Engineer: How does a small protein grip a surface where greasy side chains lie between charged helices and a strand? The target is a type II toxin-antitoxin system RelE/ParE family toxin from Longimicrobium sp., and the binder is a helical minibinder of 63 residues.

Target sequence: MDDSVKVLTSPWYMLELRALPRDHQDQIQRKLIAFAAKGWSAAMADQTVKHLQDGIYELRVLAHGPAFRLLFFVVPGRRPRLIVVTTCAAKSLTLKRRLLDAEIRRAKGRRTAWMENDKKDEEGTDER

Starting binder: SRFLEWIAKFNNDGKSQISILKFWIKVIKEQIEEYKDSDEDFAASAEEWLAEVQAGLAEEEAQ

Co-folded model of the target and the binder:
Amino acid sequence: MDDSVKVLTSPWYMLELRALPRDHQDQIQRKLIAFAAKGWSAAMADQTVKHLQDGIYELRVLAHGPAFRLLFFVVPGRRPRLIVVTTCAAKSLTLKRRLLDAEIRRAKGRRTAWMENDKKDEEGTDER
Amino acid sequence: SRFLEWIAKFNNDGKSQISILKFWIKVIKEQIEEYKDSDEDFAASAEEWLAEVQAGLAEEEAQ
């Protein structure tokens, strides 16, 4: 029933975002806010969000100029649906499949690190 | 800073702000080490960001 999306950013994403011109930073962040407001089903239906590989998804930030690819994963078992943005990459010169595969591998590694930290926070409470 | 506001806005999943900032500092330090020899501009930007996040953590720990 609940189609809402909660968006978390990650330190890797923010470093990549910070390296962009400020106008692009603002456009990308506005698109994340818009994604959360639109919800999962609508974003998938209009193809602004699509599944790439092994639970890594892409949010496309399309502007007349450089295009950006935001890679994210879904944290299992969370309500509302919780996503974590791992990667922000310029798309215009990265249509080569080899470069996209490298970005996906990087996103998977970041997912592993994020999930391990999330698990450690849970273990900070007693095992019972 | 606007980036600290973004962290707070986009990381409200029930974790403490102190815990979030500590994880972010760890990752930023790792990224500086990874890129310092291959992308000096990125590493320098990451060092500036690290200082901002460390200041934010100190502020959180004080109150």

Analyst: It has to cover the nonpolar patches while giving nearby polar groups suitable partners. The structures here come from a model, and every effect on binding is computed from them rather than measured.

Engineer: Take D13Y. The binder's loop residue Asp13 rests against target Leu8, close to the negative charge of target Asp118.

Analyst: Computed binding goes up, and this mutant becomes the working design, the basis for further substitutions. Tyr13 keeps the Leu8 contact and reaches target Trp114, while binder Asn11 gains a hydrogen bond to the backbone of target Thr9. Added packing and relief of charge repulsion may both contribute, at least in this sequence.

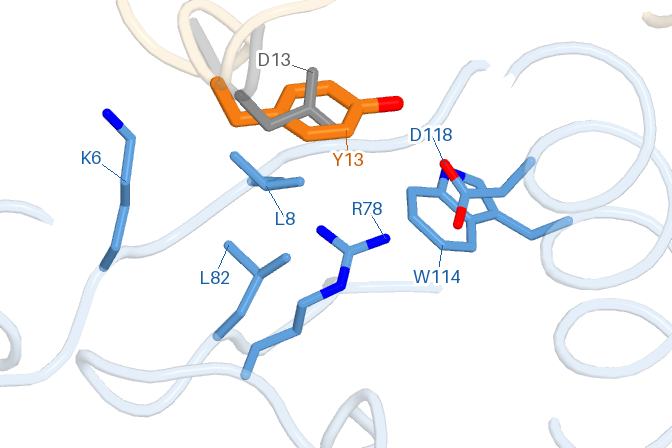
D13Y near target Leu8, Trp114 and Asp118, with the old side chain gray, the new one orange and target residues blue. Dashes in these pictures mark polar contacts in a single prediction; the description keeps to bonds found in a majority of the models.

Engineer: What about V27P? Val27, in the binder's second helix, sits against target Pro11 and Trp12.

Analyst: The mutant is predicted to bind worse. Proline touches the same residues, but the backbone hydrogen bond between binder Phe10 and target Thr9 disappears. Proline lacks the amide hydrogen that a helix relies on, so it may distort this one and shift the binder.

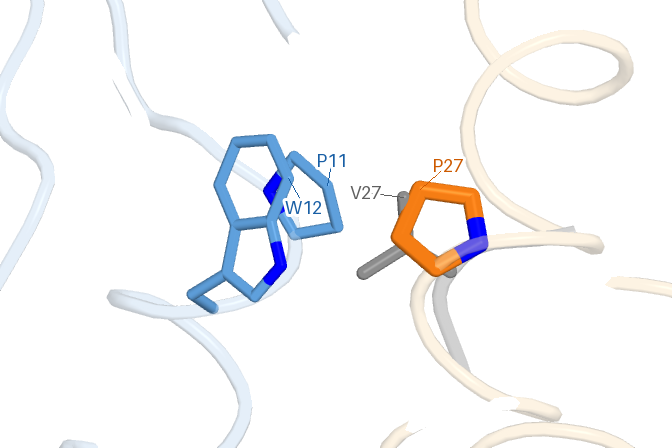
V27P beside target Pro11 and Trp12.

Engineer: Further along that helix, Gln31 lies on target Trp12 and Leu15. What does Q31K do?

Analyst: It is predicted to be harmless, but with no gain, Gln31 stays. Lysine keeps Leu15, leaves Trp12 and brings its charge near target Arg110. Its long hydrocarbon stem may be an adequate replacement for glutamine.

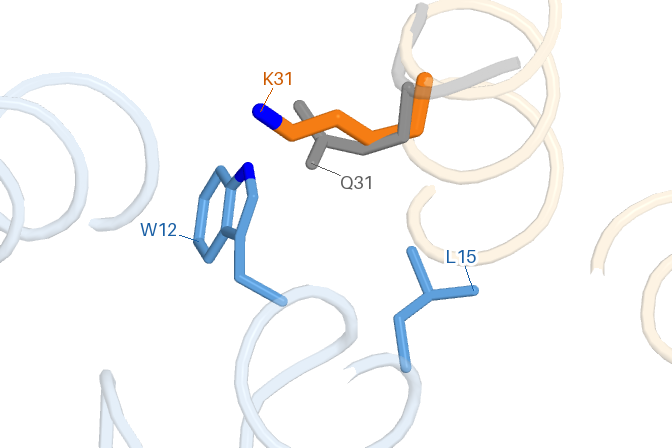
Q31K with target Trp12 and Leu15.

Engineer: Arg2, in the binder's first helix, forms a salt bridge with target Asp26 and a hydrogen bond with target Gln25, but lies against the target's positive Arg22. How does R2Q fare?

Analyst: Computed binding goes down. Glutamine hydrogen-bonds to Arg22 but gives up Asp26 and Gln25. Binder Trp6 also loses some packing, and binder Phe10 its backbone bond. The arginine's polar links seem to be worth more than the repulsion costs.

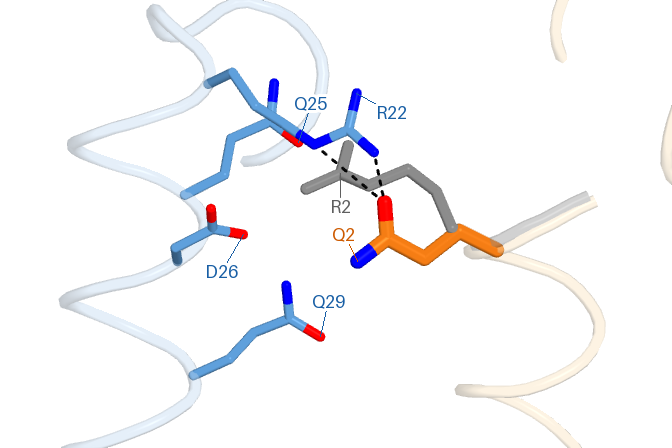
R2Q among target Arg22, Gln25 and Asp26.

Engineer: Back at binder Val27, on target Pro11 and Trp12, what happens with V27L?

Analyst: A large predicted loss. Leucine keeps those contacts and extends to target Ala113 and Asn117, yet binder Phe10 and Asn11 both lose their hydrogen bonds to the backbone of target Thr9. The extra bulk probably levers the binder away from the strand, so more contact locally can mean a poorer fit overall. Val27 stays.

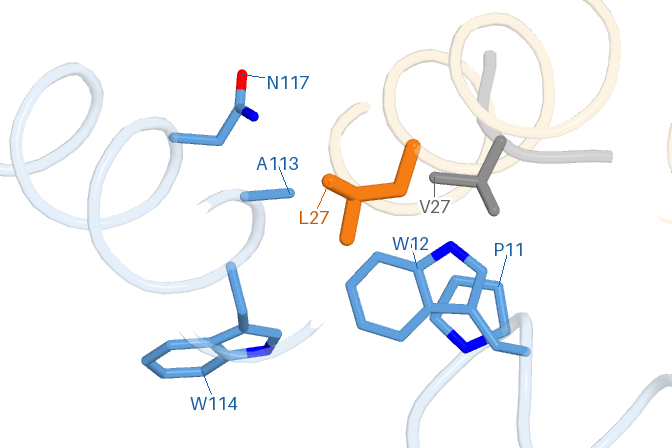
V27L with target Pro11, Trp12, Ala113 and Asn117.

Engineer: And R2M, replacing the binder arginine that meets target Arg22, Gln25 and Asp26?

Analyst: That is predicted to be harmful. Methionine only grazes Arg22, and binder Phe3 and Trp6 lose part of their packing. With both a polar and a nonpolar replacement falling short, the likely lesson is that arginine's salt bridge and hydrogen bond hold this end of the helix in place.

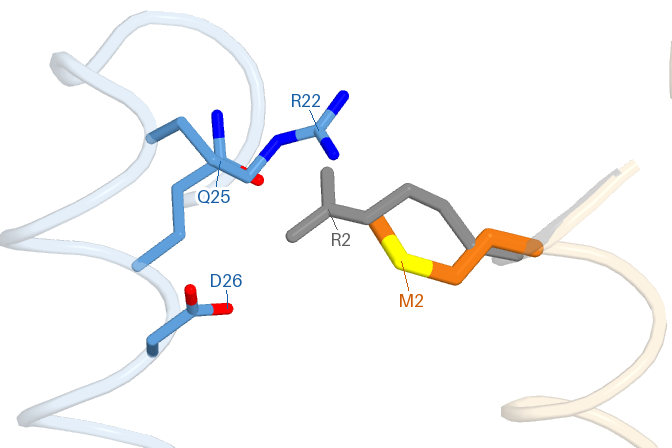
R2M near target Arg22, Gln25 and Asp26.

Engineer: One helical turn along, binder Trp6 spans target Met14, Leu17, Gln25 and Gln29. What does W6F give?

Analyst: The mutant is predicted to bind worse, so Trp6 remains. Of those partners, phenylalanine retains only Met14. Its smaller ring apparently cannot bridge the surface that tryptophan covers.

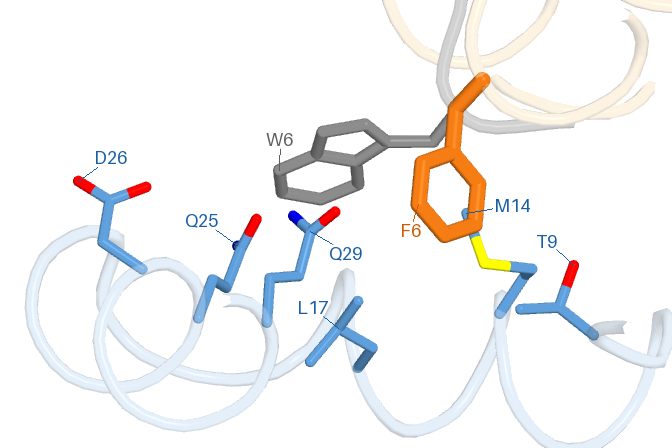
W6F facing target Met14, Leu17, Gln25 and Gln29.

Engineer: In the binder's loop, Asn11 hydrogen-bonds to target Thr9, including its backbone. How about N11T?

Analyst: A predicted loss, and Asn11 is kept. Threonine merely brushes target Leu8 and makes none of those bonds, and the neighboring backbone bond from binder Phe10 goes too. A short, branched side chain probably cannot place its polar group where asparagine places its amide.

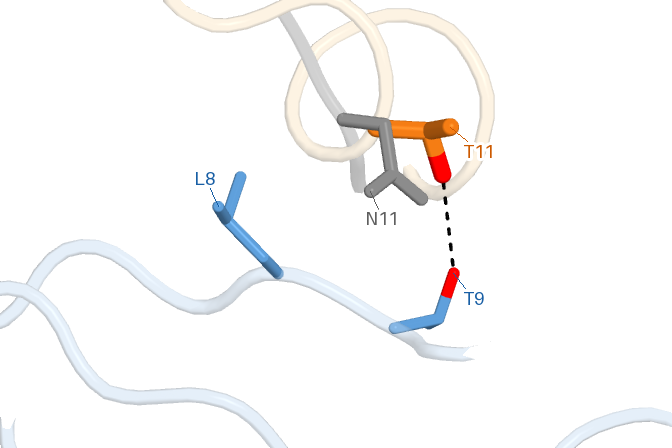
N11T beside target Leu8 and Thr9.

Engineer: Phe3, in the binder's first helix, nestles against target Met14, Arg18 and Gln25. What follows from F3Y?

Analyst: It is predicted to be helpful and joins D13Y in the working design. Tyrosine still lies against Arg18 and Gln25 and now hydrogen-bonds to Gln25. It leaves Met14, which binder Trp49 picks up. The benefit plausibly comes from adding a polar link while keeping an aromatic ring.

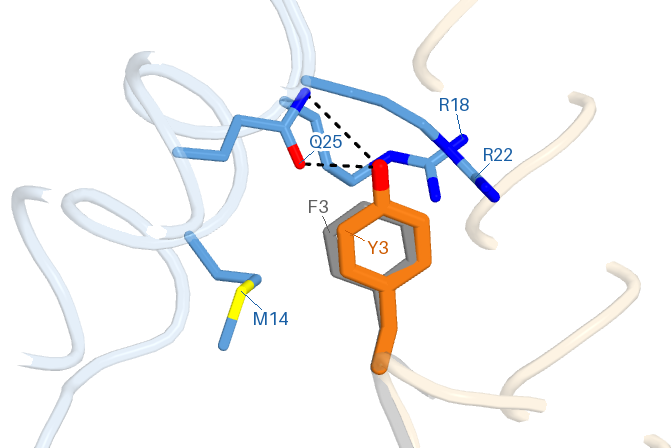
F3Y with target Met14, Arg18 and Gln25.

Engineer: Glu52, in the binder's third helix, makes a salt bridge to target Arg18. What is the effect of E52S?

Analyst: Computed binding is about level, and Glu52 stays. Serine has no lasting contact with the target, but binder Ser45 now hydrogen-bonds to Arg18, which may make up for the missing bridge.

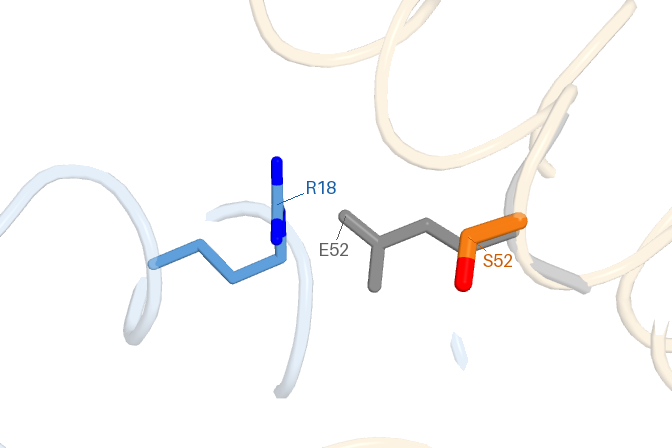
E52S near target Arg18.

Engineer: Consider F23M. In the binder's second helix, Phe23 touches target Pro11, Trp12, Trp114 and Asn117.

Analyst: The substitution is predicted to be harmless, though it isn't adopted. Methionine retains only Asn117. New hydrogen bonds, from binder Tyr13 to target Asp118 and binder Lys26 to target Asn117, could offset the lost packing.

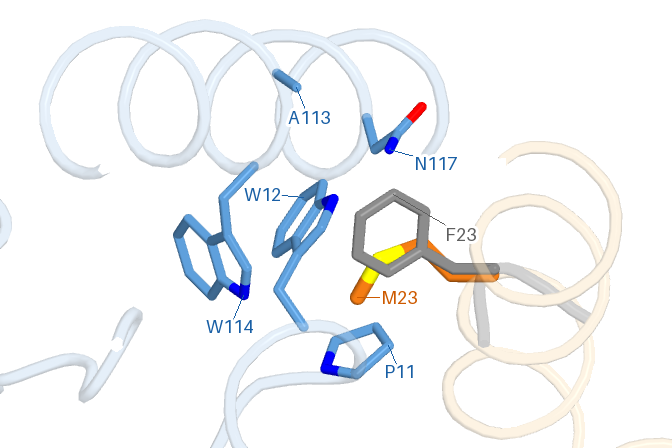
F23M among target Pro11, Trp12, Trp114 and Asn117.

Engineer: Trp49, in the binder's third helix, covers target Met14, Leu15 and Arg18. How does W49F compare?

Analyst: This mutant is predicted to bind better, making the working design F3Y+D13Y+W49F. Phenylalanine touches the same residues, binder Tyr3 regains Met14, and binder Ser45 forms hydrogen bonds with Arg18. The smaller ring may let its neighbors settle closer. Unlike the same exchange at binder position 6, it sacrifices no partner.

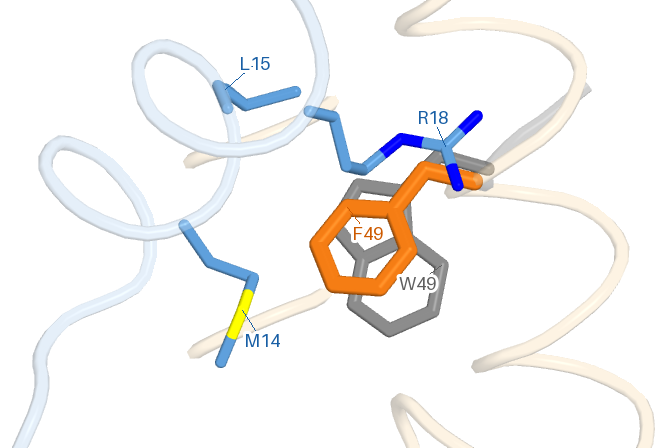
W49F against target Met14, Leu15 and Arg18.

Engineer: The binder's loop residue Lys15 pairs with the charge of target Asp118, hydrogen-bonds to its backbone and leans on target Asp121. What about K15R?

Analyst: There is little predicted change, so Lys15 remains. Arginine keeps the salt bridge and the Asp121 contact and reaches target Glu122, but it loses the backbone bond and approaches the target's positive Arg78. These effects may cancel, leaving either positive side chain serviceable.

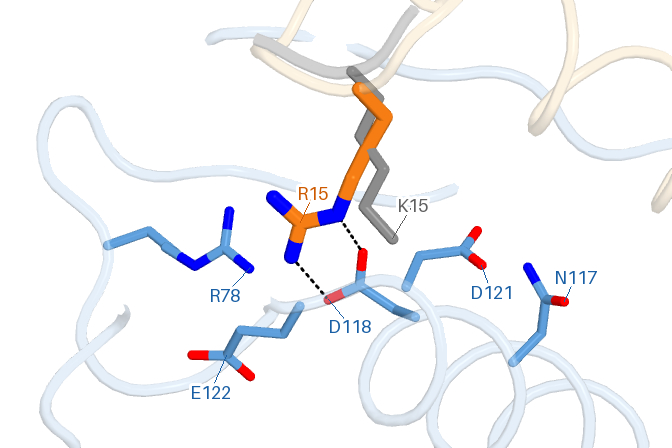
K15R near target Arg78, Asp118, Asp121 and Glu122.

Engineer: Binder Phe10 ends the first helix, contacting target Val7, Leu8, Thr9, Leu32 and Ile33, with that backbone bond to Thr9. What does F10Y do?

Analyst: Computed binding hardly moves, and Phe10 is retained. Tyrosine's packing narrows to Thr9 and Ile33, and some contacts elsewhere on the helix lapse, but the backbone bond survives. That bond may matter more than the ring's exact fit.

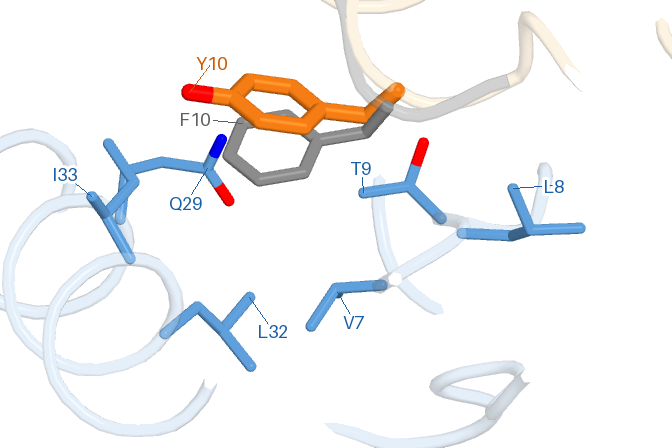
F10Y with target Val7, Leu8, Thr9, Leu32 and Ile33.

Engineer: Ser19, in the binder's second helix, hydrogen-bonds to target Asp121. And with S19H?

Analyst: It is predicted to be harmless, without earning a place. Histidine rests against Asp121 instead of bonding to it, while binder Tyr13 gains a hydrogen bond to target Asp118. The serine's bond looks replaceable.

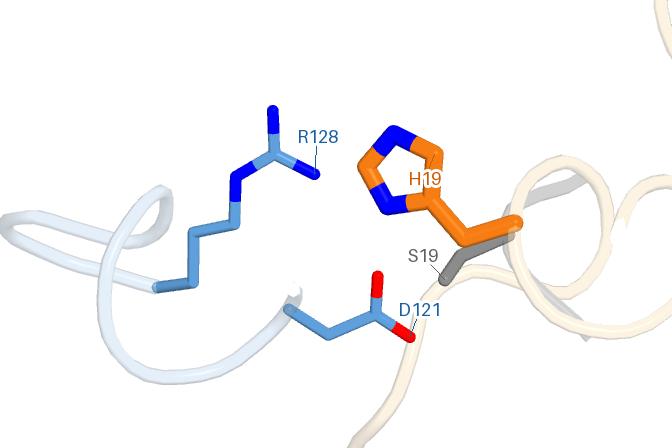
S19H beside target Asp121 and Arg128.

Engineer: Binder Tyr13 now lies against target Lys6, Leu8 and Trp114. What happens when Y13D restores the starting residue?

Analyst: Predicted binding stays about the same, and the working design keeps Tyr13. Aspartate again touches Leu8 and sits near target Asp118, while binder Lys15 trades its bond to the Asp118 backbone for packing. The contacts don't explain why the earlier gain isn't undone. Perhaps the tyrosine matters less once binder Tyr3 and Phe49 are present.

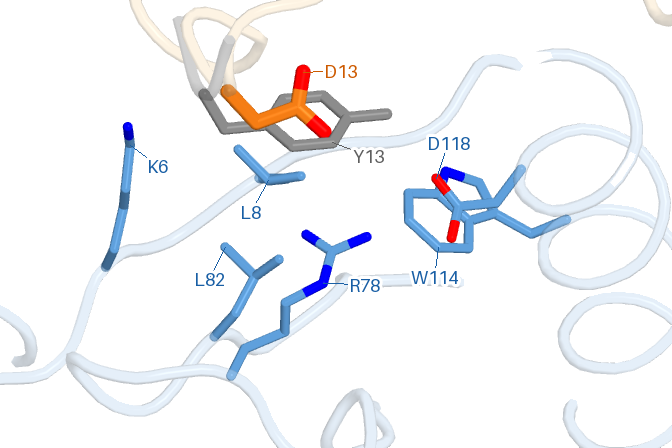
Y13D with target Lys6, Leu8, Trp114 and Asp118.

Engineer: How about F49K, where the binder's ring lies over target Met14, Leu15 and Arg18?

Analyst: Computed binding goes down, so Phe49 stays. Lysine still touches Leu15 and Arg18, but loses Met14 and sets a positive charge beside that arginine. Binder Arg2 and Tyr3 also lose their hydrogen bonds to target Gln25. Repulsion and poorer nonpolar cover probably unsettle the first helix as well.

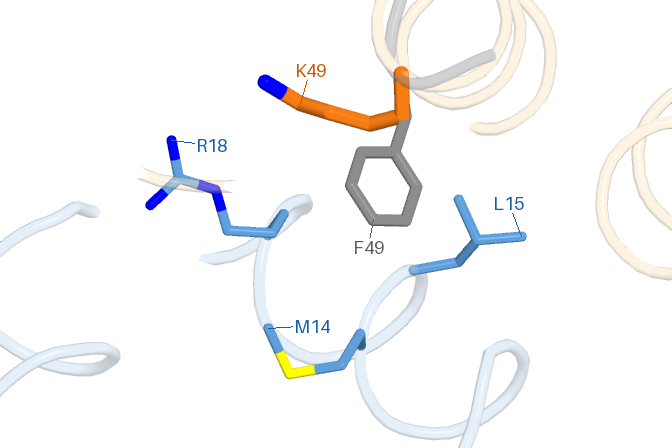
F49K facing target Met14, Leu15 and Arg18.

Engineer: Returning to binder Phe23, amid target Pro11, Trp12, Trp114 and Asn117, what does F23W bring?

Analyst: Neither a predicted gain nor a loss, and Phe23 remains. Tryptophan meets the same partners, while binder Lys15 and Ser45 each drop a hydrogen bond. Together with the methionine result, this suggests that the position accepts hydrophobic side chains of varied shape.

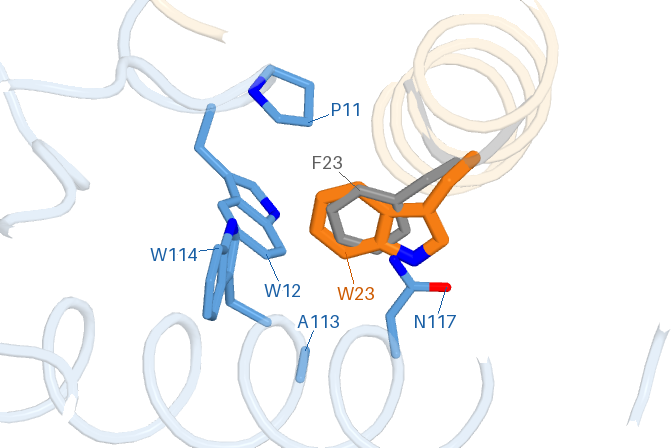
F23W among target Pro11, Trp12, Trp114 and Asn117.

Engineer: Glu48, in the binder's third helix, has a salt bridge to target Arg18. What about E48A?

Analyst: It is predicted to be harmless, and is not carried forward. Alanine scarcely reaches Arg18. Binder Glu52 and Ser45 also engage that arginine, which may make this bridge dispensable.

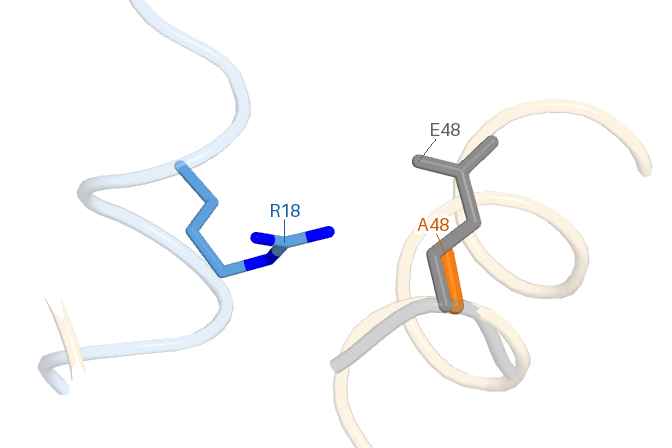
E48A near target Arg18.

Engineer: Which design comes out best overall?

Analyst: F3Y+D13Y+W49F. It is predicted to bind far better than the starting binder, and its interface is modelled with confidence.

Final binder: SRYLEWIAKFNNYGKSQISILKFWIKVIKEQIEEYKDSDEDFAASAEEFLAEVQAGLAEEEAQ

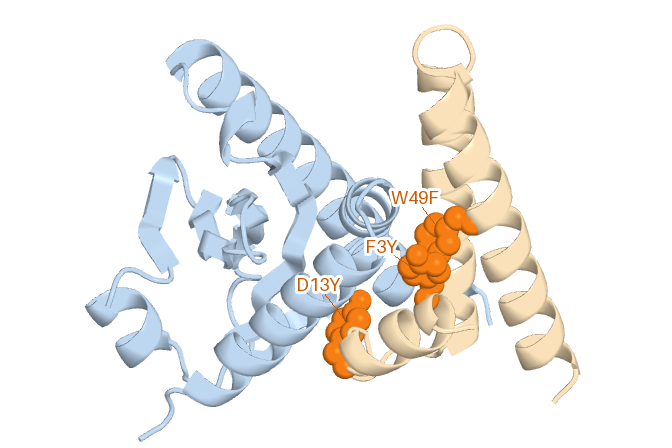
The final complex, with the target pale blue, the binder pale orange and the side chains of F3Y+D13Y+W49F as orange spheres.

Engineer: So what does this target want from a binder?

Analyst: On the binder's first helix, the predictions favor Arg2 for target Gln25 and Asp26, Tyr3 for packing plus a hydrogen bond to Gln25, and the broad ring of Trp6. They also favor keeping binder Phe10 and Asn11 bonded to target Thr9, since several mutants with predicted losses break the backbone link there. Binder position 27 suits a compact valine against target Pro11 and Trp12, and position 49 a phenylalanine over target Met14, Leu15 and Arg18.

Tyrosine at binder position 13 is predicted to help the starting sequence but looks optional later. Positions 15, 19, 23, 31, 48 and 52 tolerate the replacements tried, one at a time, and position 10 accepts tyrosine. The predictions argue against an uncharged residue at binder position 2, a smaller ring at 6, threonine at 11, proline or extra bulk at 27, and a positive charge at 49 beside target Arg18.